# Side-chain swaps in an antibody against a META domain protein

The target is a META domain-containing protein from Rhodobacterales: MPMRALIALLLISGCMRDETVSAYGAADVTWRLQELNGTAVSAPMTLEFLEGGALRGDAPCNQFNGLNTAPYPWFEVTQLILTERACPNLGAEVEFLSALQSMQQSEIAGATLILRHEDGREMVFSAGD

The starting antibody Fv, numbered sequentially along each chain, is: VH: EVQLVESGGGLVQPGGSLRLSCAASGFTFSNYGMHWVRKAPGKGLEWVARIYTSDGTTRYADSVKGRFTISADTSKNTAYLQMNSLRAEDTAVYYCSRGLIPVYTLLDYWGQGTLVTVSS VL: DIQMTQSPSSLSASVGDRVTITCRASQDIYNGLAWYQEKPGKAPKLLIYSANILQSGVPSRFSGSRSGTDFTLTISSLQPEDFATYYCQQLSSLLGTFGQGTKVEIK

Modelled complex:
């Protein structure tokens, strides 16, 4: 098998093969934030995992998109892009997005998604379909 | 630990050019916005420019548009500010800073600053 | 454009004093405001964001509050290391606009 054909096959398979949290139960779910660092949240904030490591969601003021291509149980948001609206909950949005951008690990347990930082900070989501 | 180290400041004549550098370490450079902020003698802080290192998009203060260019080299974890057509009012300490959230100018880490003096 | 009016431009205080600094936005910016400290010869340091959230490592004697378009930075008991210039910054326009600064000096 020529090396060029093997490399092309591996690249195609790698692009189609999902090793992220979405392959471990996170896909096709709207995850709703319930707790941020142990404190219950009052504004709706959501996270969805899409194809190719893409993610999206709703922050209090803006919609966002990004990538997580880290293999489960690792987690890393990159290339975060937002709409540009101001609203009364901008502070909650900054807190949510800065937390999300800092998280390093993920855990799926049924209808619960937990994102964690190495220092013990957490984001707890529930399936909200 | 996050570190930002500016360099390239100095004395330059009006109409001249200068290039500032900001060497970054301690974080994933491609995930953040990099900013320049300046403080002129006897004046407050003025935001100058931002580059989002992921996609290369840039924004500038009106006072520097057309004269200054911000850029980044992700292979070197370095942001740059090319300053052309310098004026006396550009005299300031220039700080490099990291934007905590892309798009927002919320600056969580700052360098030590580098002095630019524009004088005959 | 959103303009930030900071007051006072300077104040004199003694160690142990309660110090308040006010920043007024020209229009509603909700809680989209940050506070920075600049000491002579040193880079600015982020103190507070989202009006009242302390940045990691900032002493609890610093606090922020909002009433409409009026924002206040409070130092509950001024320490020798707190003599500095303080800036507010609005976050809602994404370009960020700084107030003119308030210099806190030794009485």
């Amino acid at each position: 098998m020529p090396m060029r054909a093997l490399i092309a096959l591996l690249l195609i398979s790698g692009c189609m093969r999902d090793e992220t949290v979405s392959a471990y139960g996170a896909a096709d779910v709207t995850w709703r934030l319930q707790e941020l660092n142990g404190t219950a949240v009052s504004a709706p904030m959501t996270l969805e995992f899409l194809e190719g490591g893409a993610l999206r969601g709703d922050a209090p003021c803006n919609q966002f998109n990004g990538l997580n291509t880290a293999p489960y149980p690792w987690f890393e948001v990159t290339q975060l892009i937002l709409t540009e609206r101001a609203c009364p909950n901008l502070g909650a949005e900054v807190e949510f997005l800065s937390a999300l951008q800092s998280m390093q690990q993920s855990e799926i347990a049924g209808a619960t998604l937990i994102l964690r930082h190495e220092d013990g900070r957490e984001m707890v989501f529930s399936a909200g379909d | 630990e996050v570190q930002l180290v500016e360099s390239g400041g100095g004395l330059v004549q009006p109409g001249g050019s200068l290039r500032l550098s900001c060497a970054a370490s301690g974080f994933t450079f491609s995930n953040y916005g990099m900013h320049w902020v300046r403080k002129a003698p006897g004046k407050g802080l003025e935001w100058v420019a931002r580059i989002y290192t992921s996609d290369g998009t840039t924004r500038y203060a009106d006072s520097v548009k057309g004269r200054f260019t911000i850029s980044a080299d992700t292979s070197k974890n370095t942001a740059y500010l090319q300053m052309n057509s310098l004026r006396a009012e550009d005299t300031a300490v220039y700080y490099c800073s990291r934007g905590l959230i892309p798009v927002y100018t919320l600056l969580d880490y700052w360098g030590q600053g580098t002095l630019v003096t524009v004088s005959s | 454009d959103i303009q930030m009016t900071q007051s006072p431009s300077s104040l004199s205080a003694s160690v142990g004093d309660r110090v308040t600094i006010t920043c007024r936005a020209s229009q509603d910016i909700y809680n989209g405001l940050a506070w920075y400290q600049e000491k002579p010869g040193k880079a600015p340091k982020l103190l507070i964001y989202s009006a009242n959230i302390l940045q990691s490592g900032v002493p609890s004697r610093f606090s922020g509050s909002r009433s409409g378009t009026d924002f206040t930075l409070t130092i509950s008991s001024l320490q020798p290391e707190d003599f500095a210039t303080y800036y507010c910054q609005q976050l809602s326009s994404l370009l960020g606009t700084f107030g003119q600064g308030t210099k806190v000096e030794i009485k």

None of these binders has been made or tested, so every structure and binding outcome is a computed prediction.

## 1. Heavy-chain T57→A + light-chain G32→S

The variant with heavy-chain T57→A + light-chain G32→S should bind more tightly than the starting design, and it becomes the incumbent, the design on which further swaps are made. Light-chain G32 only grazes target L90, whereas serine adds a hydroxyl and hydrogen-bonds to the backbone of target C87. Heavy-chain position 57 has no lasting contact before or after. Elsewhere, heavy-chain S30 and N31 gain bonds to the target backbone, while heavy-chain Y52 loses its own. The serine is a plausible contributor, but neither swap is tried alone.

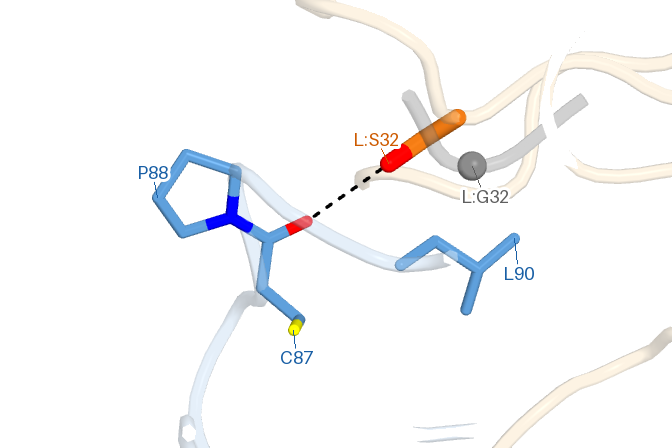
Light-chain G32→S beside target C87, P88 and L90, with the old side chain gray, the new one orange and target residues blue. Here and below, any dashes link polar atoms that lie close in one sampled model; a bond that most other predictions lack is treated as absent in the text.

## 2. Heavy-chain N31→D

Following heavy-chain N31→D, the antibody is predicted to bind far more weakly, so the incumbent stays. The asparagine hydrogen-bonds to the backbone of target V77, Q79 and L80 and rests against T78. With aspartate, no reliable bound arrangement emerges. Aspartate has a similar shape but is charged and lacks the amide's donor group, which suggests that this site needs a neutral hydrogen-bond donor.

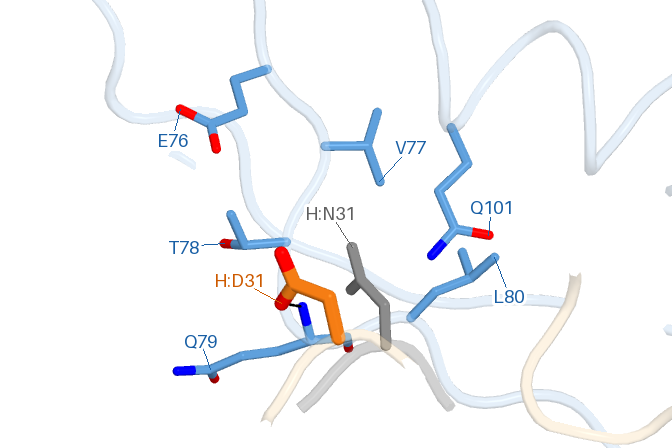
Heavy-chain N31→D with target E76 through L80 and Q101.

## 3. Light-chain S92→L

If you make light-chain S92→L, predicted binding goes up, giving a new incumbent. Serine has no persistent partner, while leucine reaches target A86. The longer, nonpolar side chain probably helps by covering the alanine's methyl group.

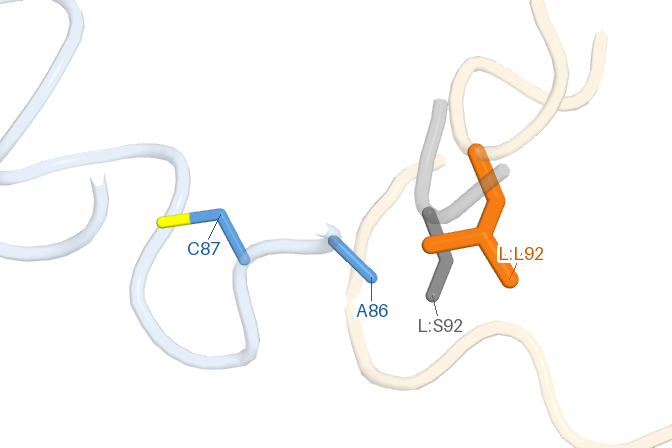
Light-chain S92→L beside target A86 and C87.

## 4. Heavy-chain I101→V

Heavy-chain I101→V leaves expected binding about level with the incumbent and is not kept. Isoleucine lies against target helix residues V94, L97 and S98. Valine, a carbon shorter, gives up V94, and light-chain S50 also loses touch with target L90. The remaining packing appears sufficient.

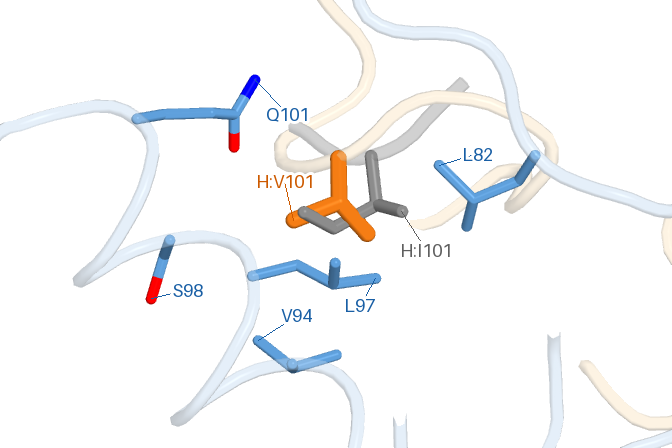
Heavy-chain I101→V with target L82, V94, L97, S98 and Q101.

## 5. Heavy-chain S30→Y

For heavy-chain S30→Y, computed binding is essentially unaltered, and the incumbent stands. Tyrosine still contacts target Q79 but drops serine's hydrogen bond to its backbone. Heavy-chain Y52 gains contacts with target L80 and I81, while heavy-chain R50 loses its salt bridge to target E84. These gains and losses may cancel.

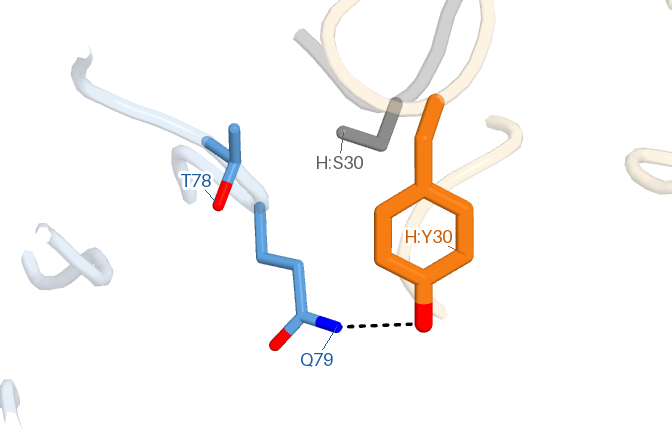
Heavy-chain S30→Y beside target T78 and Q79.

## 6. Heavy-chain N31→F + V103→L

With heavy-chain N31→F + V103→L, the modelled interaction is severely undermined, and both swaps are dropped. In the incumbent, N31 bonds to the target backbone and V103 sits against target L82 and E84. The variant cannot be placed on the target with confidence. Losing the amide is a likely cause, given trial 2, but the leucine's share is unknown.

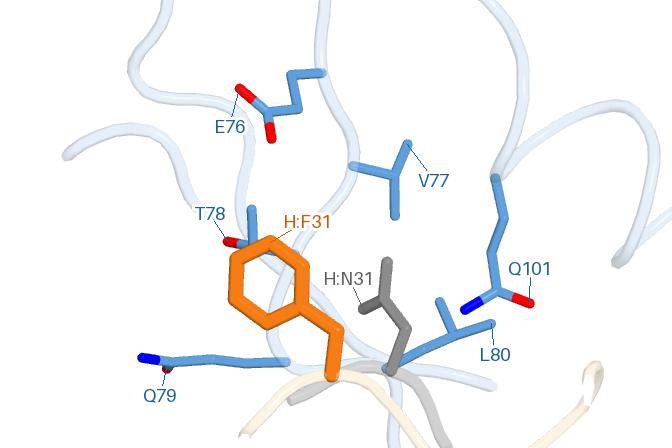
Heavy-chain N31→F with target E76 through L80 and Q101.

## 7. Heavy-chain R50→F

The heavy-chain R50→F variant should bind less tightly than the incumbent, so arginine stays. It forms a salt bridge with target E84, whereas phenylalanine finds no stable partner. Heavy-chain S30 and N31 also lose backbone bonds to target Q79 and L80, respectively, though heavy-chain Y52 and L100 gain contacts. Removing a positive charge near a glutamate plausibly hurts, but trial 5 loses the same bridge at no net cost, so the bridge may not be the whole explanation.

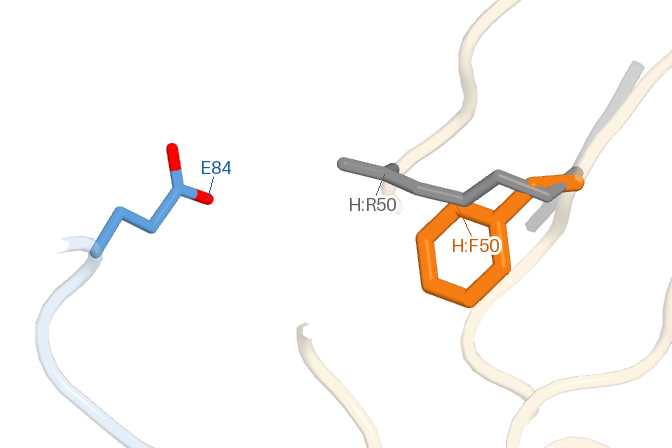
Heavy-chain R50→F beside target E84.

## 8. Heavy-chain S30→R + Y104→F

Following heavy-chain S30→R + Y104→F, the antibody is expected to bind more weakly, and neither swap is kept. Arginine only brushes target Q79, without serine's hydrogen bond. Phenylalanine preserves the ring's packing against target C87, L90 and E93 but, lacking a hydroxyl, loses the bonds to N62 and E93. Since position 30 tolerates tyrosine, the missing hydroxyl at 104 is a reasonable suspect, although arginine's charge or shifts in other contacts could also matter.

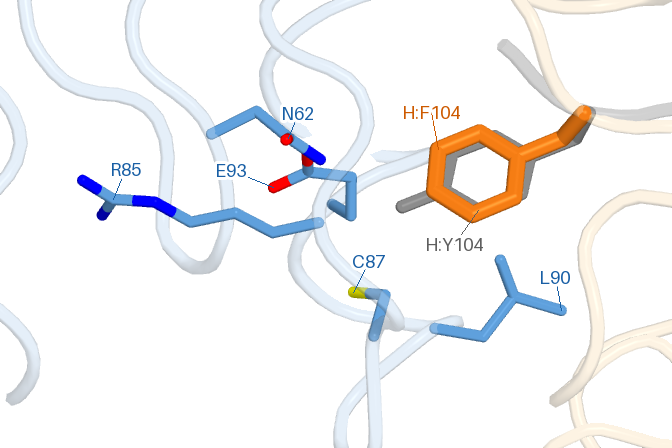
Heavy-chain Y104→F among target N62, R85, C87, L90 and E93.

## 9. Heavy-chain R59→Y + L106→V

If you make heavy-chain R59→Y + L106→V, predicted binding falls sharply, and the incumbent remains. Beforehand, R59 forms a salt bridge with target E84 and L106 leans on target V94. Afterwards there is no trustworthy complex to inspect. The lost charge, the shorter nonpolar side chain or both could be responsible.

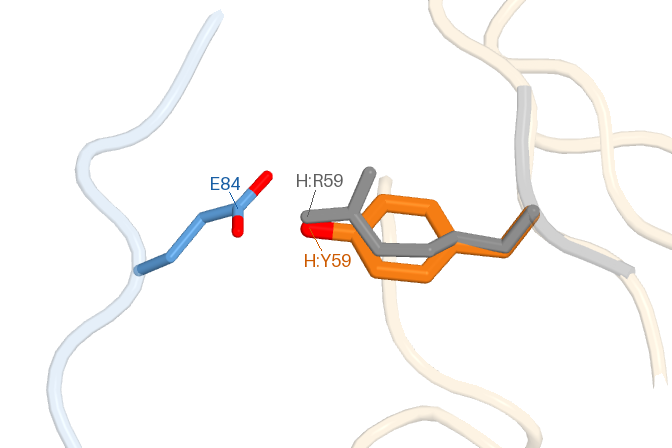
Heavy-chain R59→Y, overlaid on the incumbent's pose, beside target E84.

## 10. Heavy-chain S54→D

Heavy-chain S54→D gives a binder predicted to be looser than the incumbent, so it is set aside. Serine touches target Q79 and I81 and hydrogen-bonds to the backbone of L80. Aspartate keeps only the Q79 contact, and heavy-chain S30 and N31 lose bonds to the same stretch. As at position 31, a carboxylate seems poorly suited to this backbone, perhaps because it cannot donate a hydrogen bond.

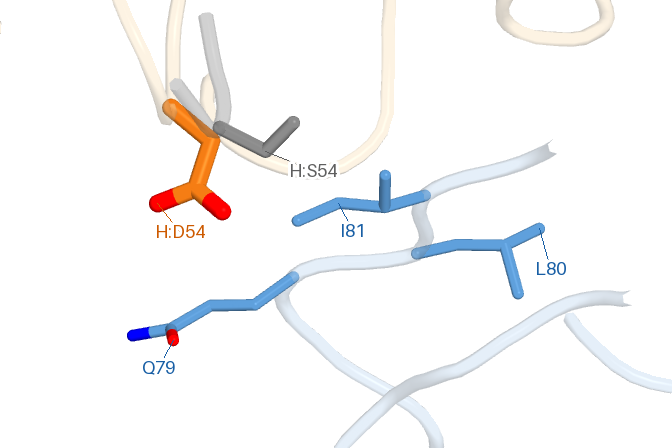
Heavy-chain S54→D beside target Q79, L80 and I81.

## 11. Light-chain I53→W

For light-chain I53→W, the computed result is weaker binding, and isoleucine is retained. Both side chains contact target G91, and tryptophan also reaches target E95. The contacts do not explain the decline, but they show that touching more of the target need not help.

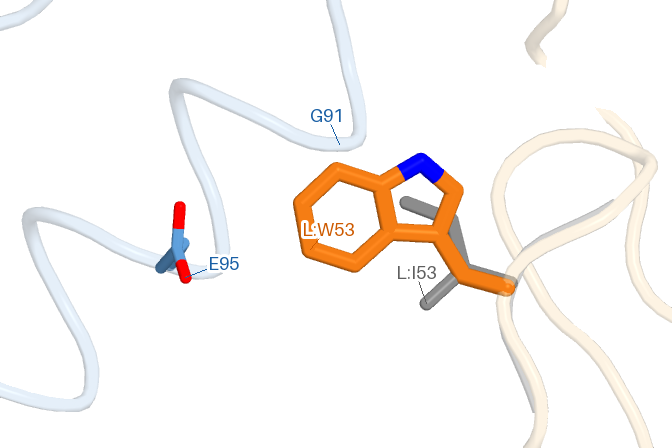
Light-chain I53→W with target G91 and E95.

## 12. Heavy-chain V103→Y

With heavy-chain V103→Y, the modelled strength of the interaction is largely undisturbed, and the incumbent holds. Tyrosine meets target L82 and E84 as valine does, so the site appears to have spare room. Heavy-chain Y52 gains contact with target L80, while heavy-chain S30 and N31 lose the same bonds as in trials 7 and 10. Those losses alone therefore need not weaken predicted binding.

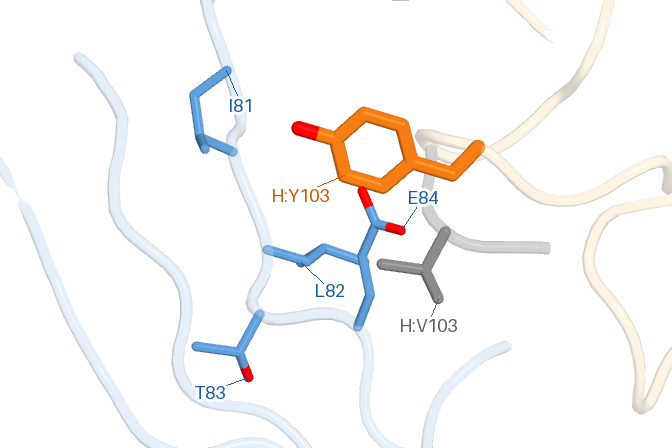
Heavy-chain V103→Y alongside target I81 through E84.

## 13. Heavy-chain G33→S

The heavy-chain G33→S variant should bind more tightly than the incumbent, and it takes over. Neither residue makes sustained contact with the target. However, the backbone of heavy-chain S30 now hydrogen-bonds to that of target L80, and the backbone of heavy-chain L100 bonds to target Q101. Serine is less flexible than glycine and may act indirectly by steadying the binding loops.

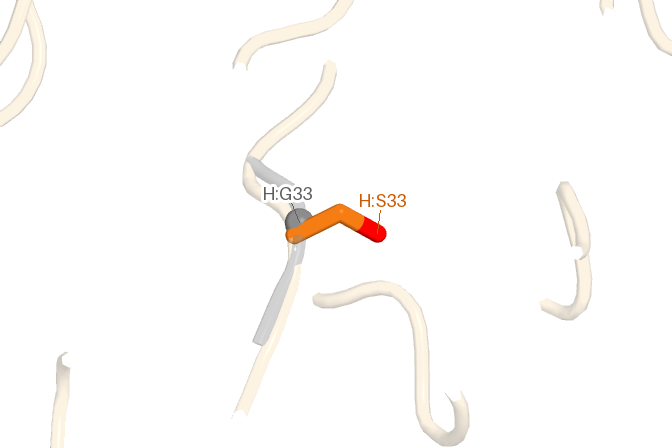
Heavy-chain G33→S, with no target residue near enough to draw.

## 14. Heavy-chain N31→D + light-chain L95→T

Following heavy-chain N31→D + light-chain L95→T, predicted binding is far weaker, and the pair is discarded. In the incumbent, heavy-chain N31 still bonds to the backbone of target V77, Q79 and L80, while light-chain L95 has no regular contact. The variant yields no dependable bound structure. Trial 2 suggests that the aspartate is enough to cause this, leaving the threonine's effect unknown.

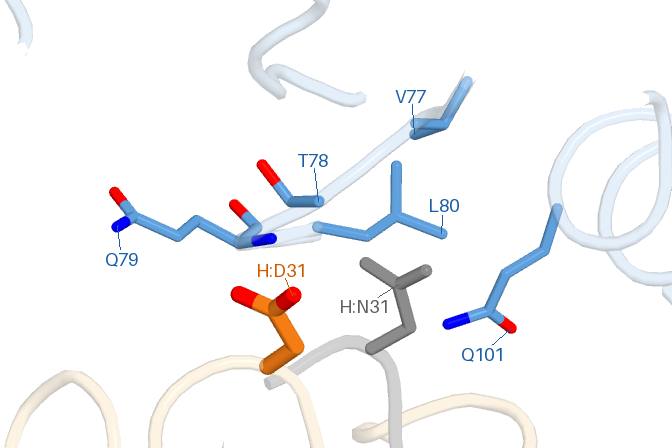
Heavy-chain N31→D with target V77 through L80 and Q101.

## What the predictions favor

The best design comes from trial 13 and carries heavy-chain G33→S + T57→A and light-chain G32→S + S92→L. It is predicted to bind far better than the start, with moderate confidence in the modelled interface.

Its sequence is: VH: EVQLVESGGGLVQPGGSLRLSCAASGFTFSNYSMHWVRKAPGKGLEWVARIYTSDGATRYADSVKGRFTISADTSKNTAYLQMNSLRAEDTAVYYCSRGLIPVYTLLDYWGQGTLVTVSS VL: DIQMTQSPSSLSASVGDRVTITCRASQDIYNSLAWYQEKPGKAPKLLIYSANILQSGVPSRFSGSRSGTDFTLTISSLQPEDFATYYCQQLLSLLGTFGQGTKVEIK

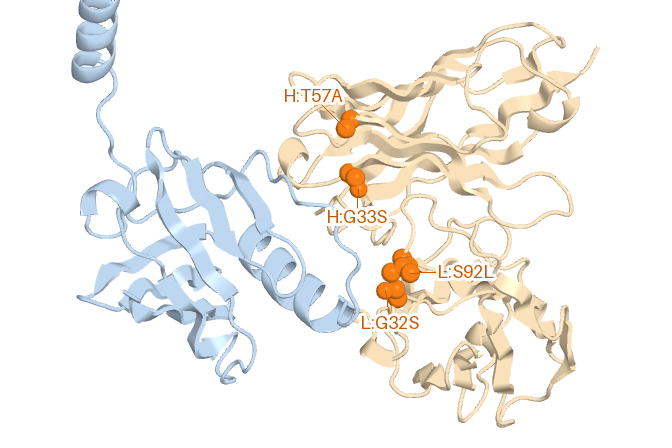
The whole final complex, with the target pale blue, the binder pale orange and side chains that differ from the start as orange spheres.

Along the target loop from V77 to I81, the predictions favor small, neutral hydrogen-bond donors, above all heavy-chain N31, supported by S54. At target E84 they favor the positive charge of heavy-chain R50 and probably R59. Heavy-chain Y104 offers a ring to target L90 and a hydroxyl to target N62 and E93. Nonpolar side chains suit the rest: isoleucine or valine at heavy-chain 101 against the helix, and leucine at light-chain 92 against target A86.

Serine is favored at heavy-chain 33 despite making no steady contact. The case for light-chain S32 is less certain, since it arrives with another swap and its bond to target C87 is absent from the final model.

The predictions argue against aspartate at heavy-chain 31 or 54, phenylalanine at heavy-chain 50 and tryptophan at light-chain 53. Heavy-chain N31→F, R59→Y, Y104→F and L106→V also call for caution, although each is seen only in a pair.